Engineer: The target is a MICOS complex subunit from Coemansia, possibly just one domain of it: MQPRVVYEGGLTKAAKVMKLASIASFVGASAAVPFFFTGDSAVPSAARTILALTTIGMTGSSTGIVTWALRPYITSISVLSTEEITAQTPLLVETMTVLAQPKVRLVFPEQLKPATQPLSSWVVDEISQELNDKAAKVLEEVNKGRKRLVTVAKPGDLFYAHMEGGLGSEMEQIIAVAGPSQA

The starting design is a 66-residue minibinder: MRMEEFIELWLRFMEEMISLAKGFVKILKEAKKKGTDGDDDVTDKFLELAEKFRRIFERFVHRLFD

In silico complex, binder last:
């Protein structure tokens, strides 16, 4: 069965650039720190330590916040069925890893509950035993030939989807089953 | 908050971080001209910038959650 895309995140490119830029700044700053201590200079040892800690803090905090904030951002949702979307229709939800690589998780709309956390629309609930058996079969089929394996979404996983108008009918059906997002 | 609002907030945070980085560079350039005679002054100025970072970071985190 071929998955078909029903949703694409409009800010995927911006989010990818932000992640990569923040990581590059942190790596660059971290690489520069040893050079603060290698020459004779007018700068006291205490001042050089403050510079190093502040530089790491500035780039590290930016990277940490971006990594945390963009973790739930959905880049795409695909469905594995040509039939009507129900609470039991398997969804492949794609997000990004820390290094902006695709991460795909299997989830059912029945599991998607409104999230209360900032920058999140849904939180994944426990899977029923009936759906757990279905998930195992779907994963076996979907993972044939893949290098990056699809995994089952874990309870507590967070997702963010853009809920403003202009959504396709299938995405609206998914939202109707999962309930309204918390903004 | 929406993701668009987060992106704007983060960009403003980054602008403030760049401004702080410029401040550190300015103080380093002045210290290089003065030699070792300005040792305590440089440390005090760096502490002021580190405190400014702390305030900027706390403000950003506060806006992020409220």
């Amino acid at each position: 069965m071929q998955p078909r895309v029903v949703y694409e995140g409009g800010l995927t490119k911006a989010a990818k650039v932000m992640k990569l830029a923040s990581i590059a700044s942190f790596v660059g700053a971290s690489a520069a720190v040893p050079f603060f201590f290698t020459g004779d200079s007018a700068v006291p040892s205490a001042a050089r330590t403050i510079l190093a800690l502040t530089t790491i803090g500035m780039t590290g905090s930016s990277t940490g916040i971006v990594t945390w904030a963009l973790r739930p951002y959905i880049t795409s949702i695909s469905v594995l069925s040509t039939e009507e979307i129900t609470a039991q229709t398997p969804l492949l939800v794609e997000t990004m890893t820390v290094l902006a690589q695709p991460k795909v998780r299997l989830v059912f709309p029945e599991q998607l509950k409104p999230a209360t956390q900032p920058l999140s629309s849904w939180v994944v609930d426990e899977i029923s035993q009936e759906l757990n058996d279905k998930a195992a079969k779907v994963l076996e089929e979907v993972n044939k030939g893949r290098k990056r394996l699809v995994t089952v979404a874990k309870p507590g996983d967070l997702f963010y989807a853009h809920m403003e108008g202009g959504l396709g009918s299938e995405m609206e059906q998914i939202i109707a089953v999962a309930g309204p997002s918390q903004a | 908050m929406r993701m668009e609002e987060f992106i704007e907030l983060w960009l403003r945070f980054m602008e403030e971080m760049i401004s702080l980085a410029k401040g550190f560079v300015k103080i380093l350039k002045e210290a290089k001209k003065k030699g070792t005679d300005g040792d305590d002054d440089v440390t005090d100025k760096f502490l002021e910038l580190a405190e400014k970072f702390r305030r900027i970071f706390e403000r950003f985190v506060h806006r992020l959650f409220d």

How does it sit on the target?

Analyst: Every structure and outcome here is a model prediction, so experiments could show different effects on binding. The binder lays two helices along a mostly hydrophobic, helical surface. At one end, its Met1, Met3 and Phe6 gather around target Leu119, with Met3 also hydrogen bonding to target Tyr160 through the backbone. In the middle, binder Trp10, Phe13, Met17, Phe53 and Phe57 cover the target helix from Thr54 to Val66. At the far end, binder Phe24, Leu28 and Phe46 meet the target's Val43 to Leu51 region.

Engineer: What happens with F6K/F53R, one edit in each helix?

Analyst: This candidate is expected to be a much weaker binder. In the baseline, Phe6 rests on target Met18, Ile65, Ala69 and Leu119, and Phe53 on target Thr54, Gly57 and Met58. After the edits, the binder has no reliable placement. Burying charges on these largely nonpolar patches is probably costly, though either edit could be responsible.

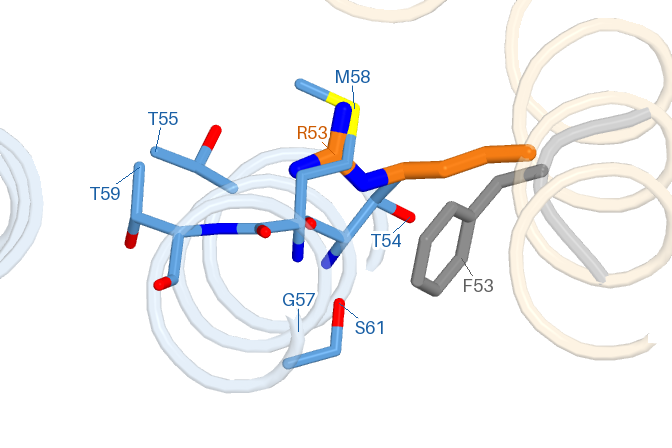
F53R, laid onto the earlier design's pose near target Thr54, Gly57 and Met58, with the old side chain gray, the new one orange and target residues blue. These views use one predicted model apiece and draw its polar contacts as dashes; the text goes by what most predictions agree on, which may be fewer bonds.

Engineer: And F24W, in the first helix?

Analyst: It is predicted to diminish binding. Phe24 lies against target Leu51 and Thr54, while tryptophan keeps only Leu51. The larger ring apparently cannot settle the same way, so extra hydrophobic bulk brings less contact.

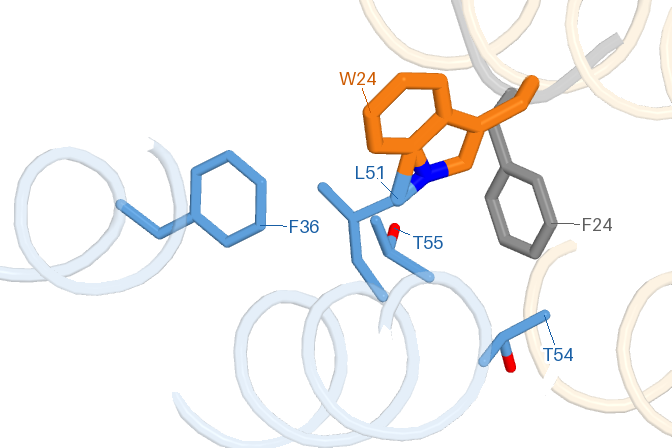
F24W with target Phe36, Leu51, Thr54 and Thr55.

Engineer: What does L47F do in the second helix?

Analyst: Predicted binding stays about the same. Leu47 sits against target Ile50, and phenylalanine only grazes it. The position seems peripheral enough to accept either, and the baseline keeps leucine.

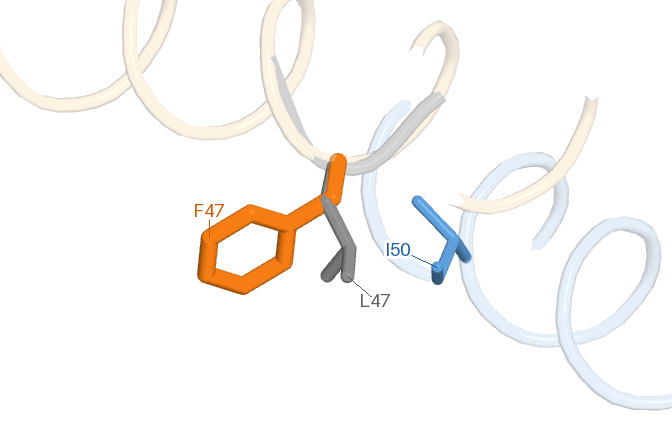
L47F beside target Ile50.

Engineer: How about F46R, next door?

Analyst: That is expected to hurt badly. Binder Phe46 covers target Ala47, Ile50 and Leu51, and with arginine the bound arrangement becomes uncertain. Those target side chains are pure hydrocarbon, so they likely cannot compensate a charged group for the water it gives up.

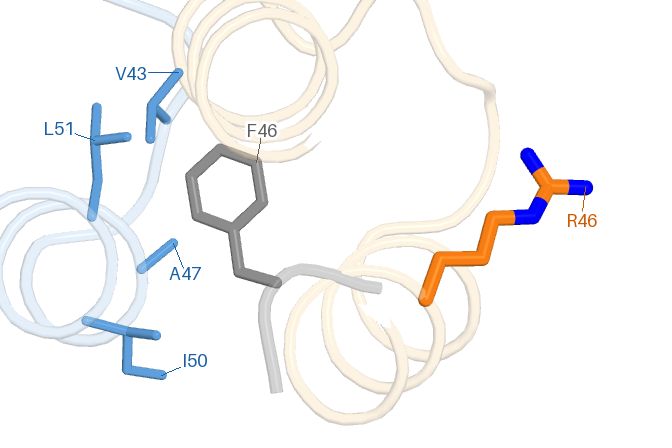
F46R, laid onto the earlier design's pose, with target Val43, Ala47, Ile50 and Leu51.

Engineer: What about M1R, in the loop at the binder's N-terminus?

Analyst: It is predicted to diminish binding sharply. Met1 leans on target Leu119, whereas arginine leaves it and merely brushes target Tyr160. Binder Leu64 also loses target Trp68. This suggests that even a terminal residue can help seat the helices through hydrophobic contact.

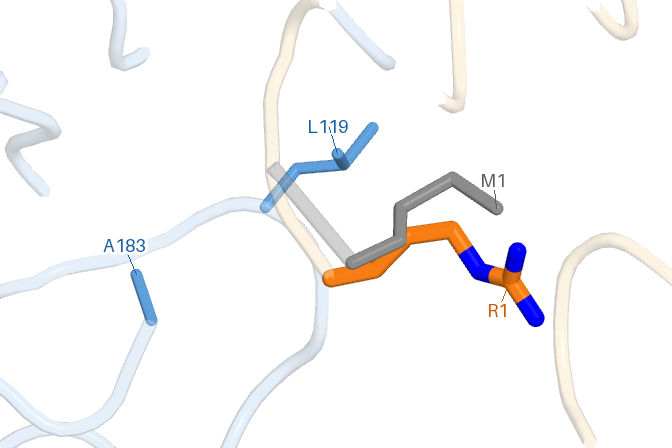
M1R with target Leu119 and Ala183.

Engineer: How does F6L/G35Q fare?

Analyst: A far weaker binder is expected. Phe6 bridges the target's helices and its Leu119 loop, while Gly35, in the loop between the binder's helices, just skims target Ala42. The candidate has no dependable pose. Leucine may be too small to replace the ring, or the turn may need glycine's flexibility, and the pair cannot separate these possibilities.

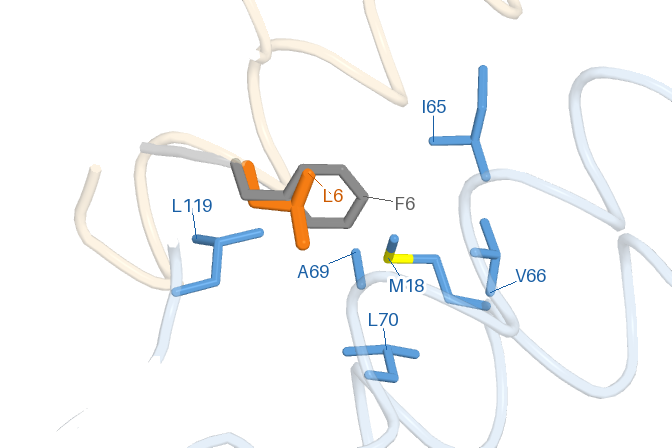
F6L among target Met18, Ile65, Ala69 and Leu119.

Engineer: And M3Y/E4M, at the start of the first helix?

Analyst: Together they are expected to hurt. Met3 nestles among target Leu11, Leu70, Tyr73, Leu119 and Tyr160. Tyrosine keeps most of these, adds target Ala69, and hydrogen bonds to the backbone of Ala69 and Leu119. However, it loses Leu11 and the backbone bond to Tyr160, and Met4 hardly reaches Leu11, which Glu4 lay against. The new bonds may not repay those losses.

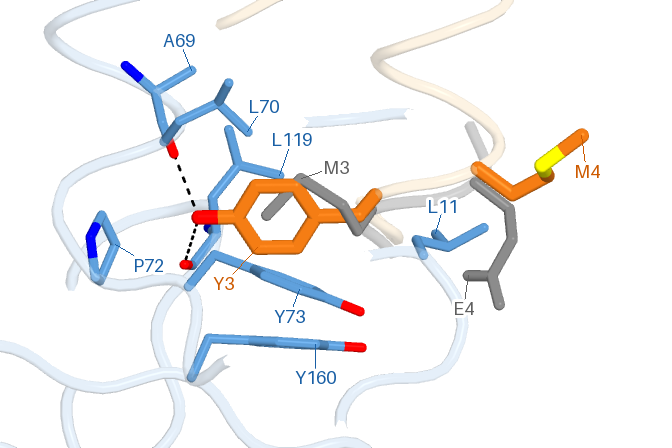
M3Y and E4M with target Leu11, Ala69, Tyr73, Leu119 and Tyr160.

Engineer: What comes of F60H, late in the second helix?

Analyst: The prediction is a weaker binder. Phe60 presses on target Ile65, but histidine makes no lasting contact with the target. Binder Leu64 picks up Ile65, seemingly without making up the difference. A smaller, more polar ring is probably a poor partner for isoleucine.

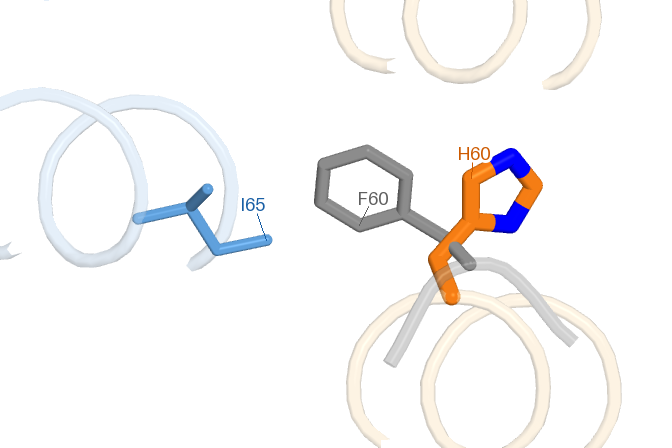
F60H beside target Ile65.

Engineer: What about W10F/F46M?

Analyst: This pair is predicted to boost binding, and it becomes the baseline. Trp10 contacts target Met18 and Val66 and hydrogen bonds to target Ser62. Phe10 gives up that bond but fits against Met18, Ser62, Ile65 and Val66. Met46 holds target Ala47 and Ile50 while releasing Leu51, which binder Leu28 now reaches. Binder Phe6 loses Met18. Smaller side chains that remain hydrophobic may let the helices settle better, but neither edit can take the credit alone.

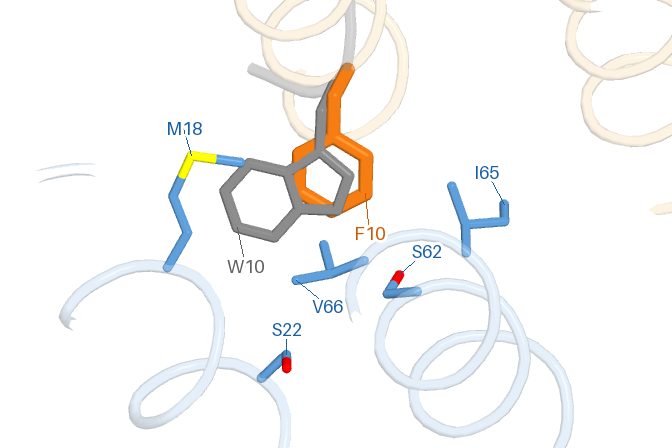
W10F with target Met18, Ser62, Ile65 and Val66.

Engineer: On that baseline, how does F6K/G35D do?

Analyst: It is expected to hurt severely. Phe6's contacts with target Ile65, Ala69 and Leu119, and Gly35's faint one with target Ala42, give way to a complex with no trustworthy pose. Each candidate so far that replaces Phe6 ends this way, which implicates the ring, although each also carries another edit.

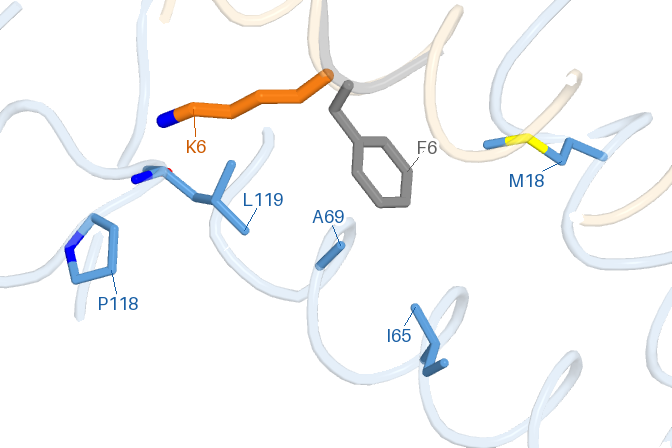
F6K near target Ile65, Ala69 and Leu119.

Engineer: And L47F, now that its neighbor is methionine?

Analyst: Again, little change in binding is predicted. Leucine's contact with target Ile50 fades to a light touch with phenylalanine, just as before. The ring seems to offer nothing beside either neighbor, and Leu47 stays.

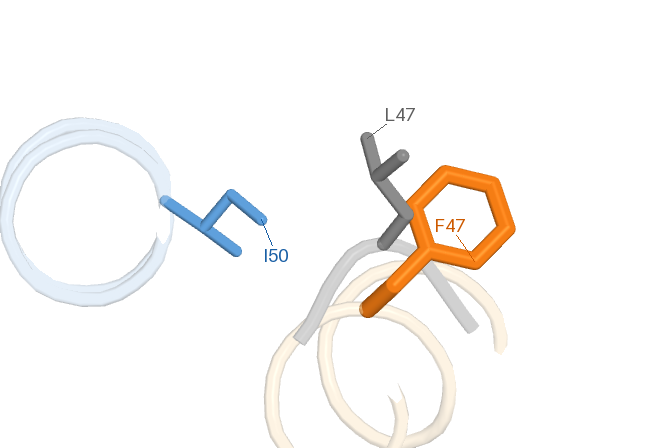
L47F next to target Ile50.

Engineer: What does L28I do, late in the first helix?

Analyst: It is expected to neither help nor hurt appreciably. Leu28 meets target Val43 and Leu51, while isoleucine, which branches closer to the backbone, only skims them. Close packing here may matter little, and the baseline is unchanged.

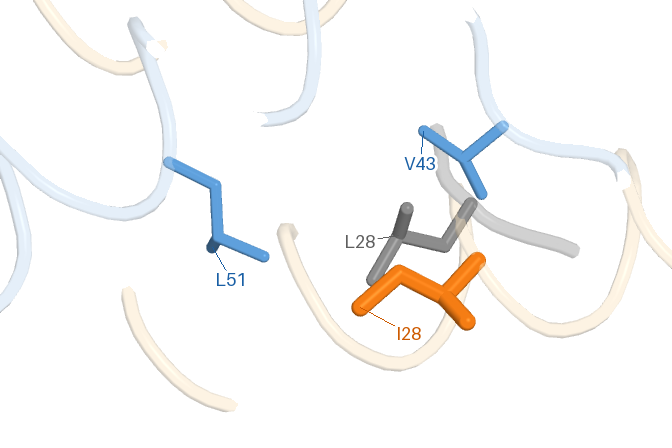
L28I with target Val43 and Leu51.

Engineer: How about A21M/F53L?

Analyst: This one is expected to be a much weaker binder. Met21 lies against target Met58, which alanine scarcely reached. Leu53 keeps target Thr54 and Met58 but loses Gly57. Elsewhere, binder Met3 gains target Ala69 and Pro72, and binder Glu4 hydrogen bonds to target Tyr160. Meanwhile binder Leu20, Leu64 and Phe65 lose target Met58, Trp68 and Pro118, respectively. Glycine leaves room that a flat ring may fill better than leucine, or Met21 may crowd the interface and shift the binder.

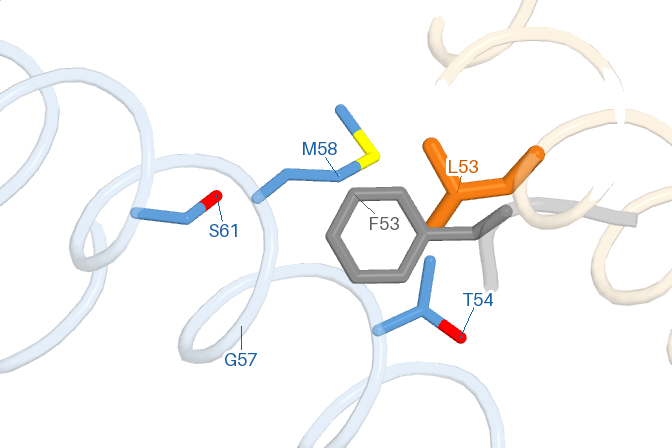
F53L over target Thr54, Gly57 and Met58.

Engineer: What is the outcome for M17R/D39P, one in each helix?

Analyst: The pair is predicted to diminish binding. Arg17 keeps methionine's contact with target Met58, adds target Thr59, and hydrogen bonds to Ser62 and the Met58 backbone. Binder Glu4 also bonds to target His162. But Pro39 drops the contact Asp39 had with target Pro44, and binder Phe10, Leu64 and Phe65 lose target Ile65, Trp68 and Pro118, respectively. The lost packing may outweigh the new bonds, and proline could also disturb its helix.

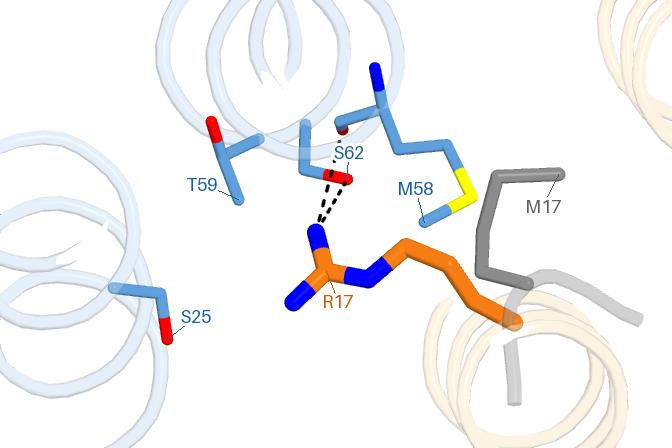
M17R with target Met58, Thr59 and Ser62.

Engineer: And F65Y, near the binder's C-terminus?

Analyst: Expected binding is roughly unchanged, so the baseline keeps phenylalanine. Phe65 rests on target Trp68 and Pro118, while tyrosine only brushes Trp68, and binder Leu64 loses Trp68 too. The contacts do not explain why this costs so little.

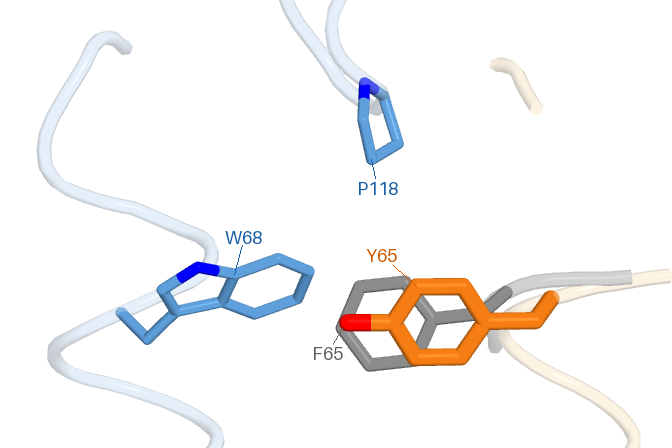
F65Y with target Trp68 and Pro118.

Engineer: What about F13Y, in the first helix?

Analyst: It is expected to be a stronger binder and is carried forward as the baseline. Tyr13 keeps phenylalanine's contacts with target Ser62 and Ile65, and its hydroxyl can now hydrogen bond to target Ser61. Binder Met46 also reaches target Leu51. The gain plausibly comes from pairing a polar group with a serine while leaving the ring's packing intact.

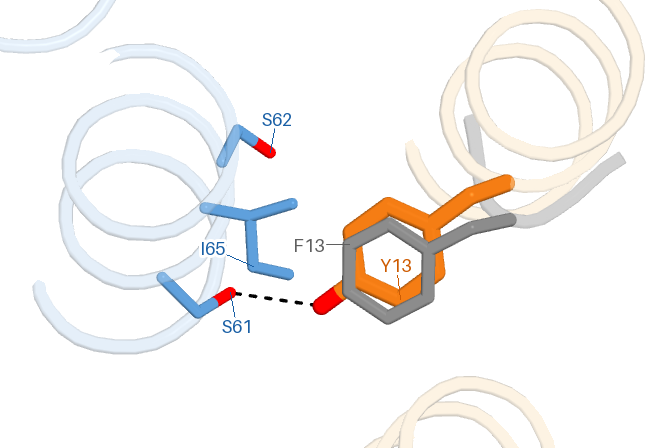
F13Y with target Ser61, Ser62 and Ile65.

Engineer: How does M17N/G23R compare with that?

Analyst: It is expected to hurt. Asn17 still touches target Met58, and position 23 has no stable target contact as either glycine or arginine. However, binder Tyr13 loses its packing on target Ser62 and Ile65, and Phe10 loses Ile65, though Phe6 gains target Val66. A short, polar residue at 17 may support the neighboring rings poorly, but an indirect effect of Arg23 is possible.

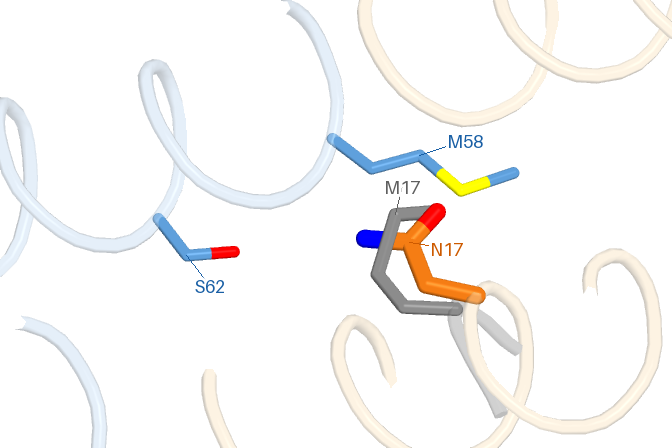
M17N near target Met58 and Ser62.

Engineer: Which design is best overall?

Analyst: The one carrying W10F/F13Y/F46M: MRMEEFIELFLRYMEEMISLAKGFVKILKEAKKKGTDGDDDVTDKMLELAEKFRRIFERFVHRLFD

It is expected to be a much stronger binder than the starting design, and its interface is modelled with confidence. The model also shows a salt bridge between binder Arg2 and target Glu164.

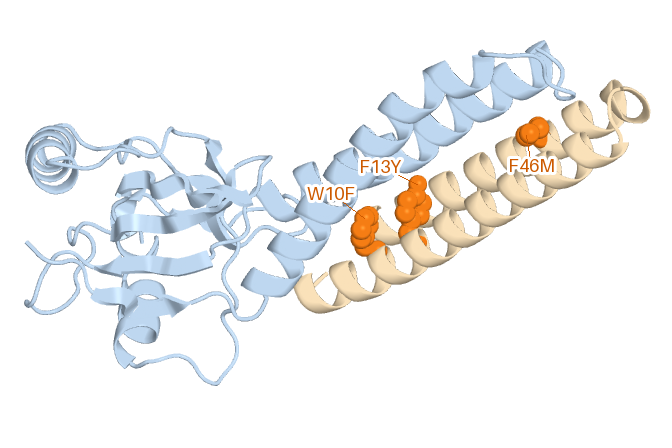
The whole final complex, with the target pale blue, the binder pale orange and side chains that differ from the start as orange spheres.

Engineer: So what does this target want from a binder?

Analyst: The predictions favor a continuous hydrophobic face with well-matched side chains. Around target Leu119, that means methionine at binder position 1 and, judging from paired edits, Met3 and Phe6. Along the central target helix, they favor phenylalanine at 24 and 60 and tyrosine at 13, where the hydroxyl meets target Ser61. Paired edits also support Met17 and Phe53. Phe10 and Met46 are favored as a combination, with position 46 needing a nonpolar side chain for target Ala47, Ile50 and Leu51. Binder positions 28, 47 and 65 tolerate the conservative swaps tried, without predicted gain.

The predictions argue against charge at binder positions 1 and 46, and probably at 6 and 53, as well as a bulkier ring at 24 or a more polar one at 60. They favor a new hydrogen bond when the surrounding packing survives, and disfavor the candidates that gain bonds while giving up hydrophobic contact.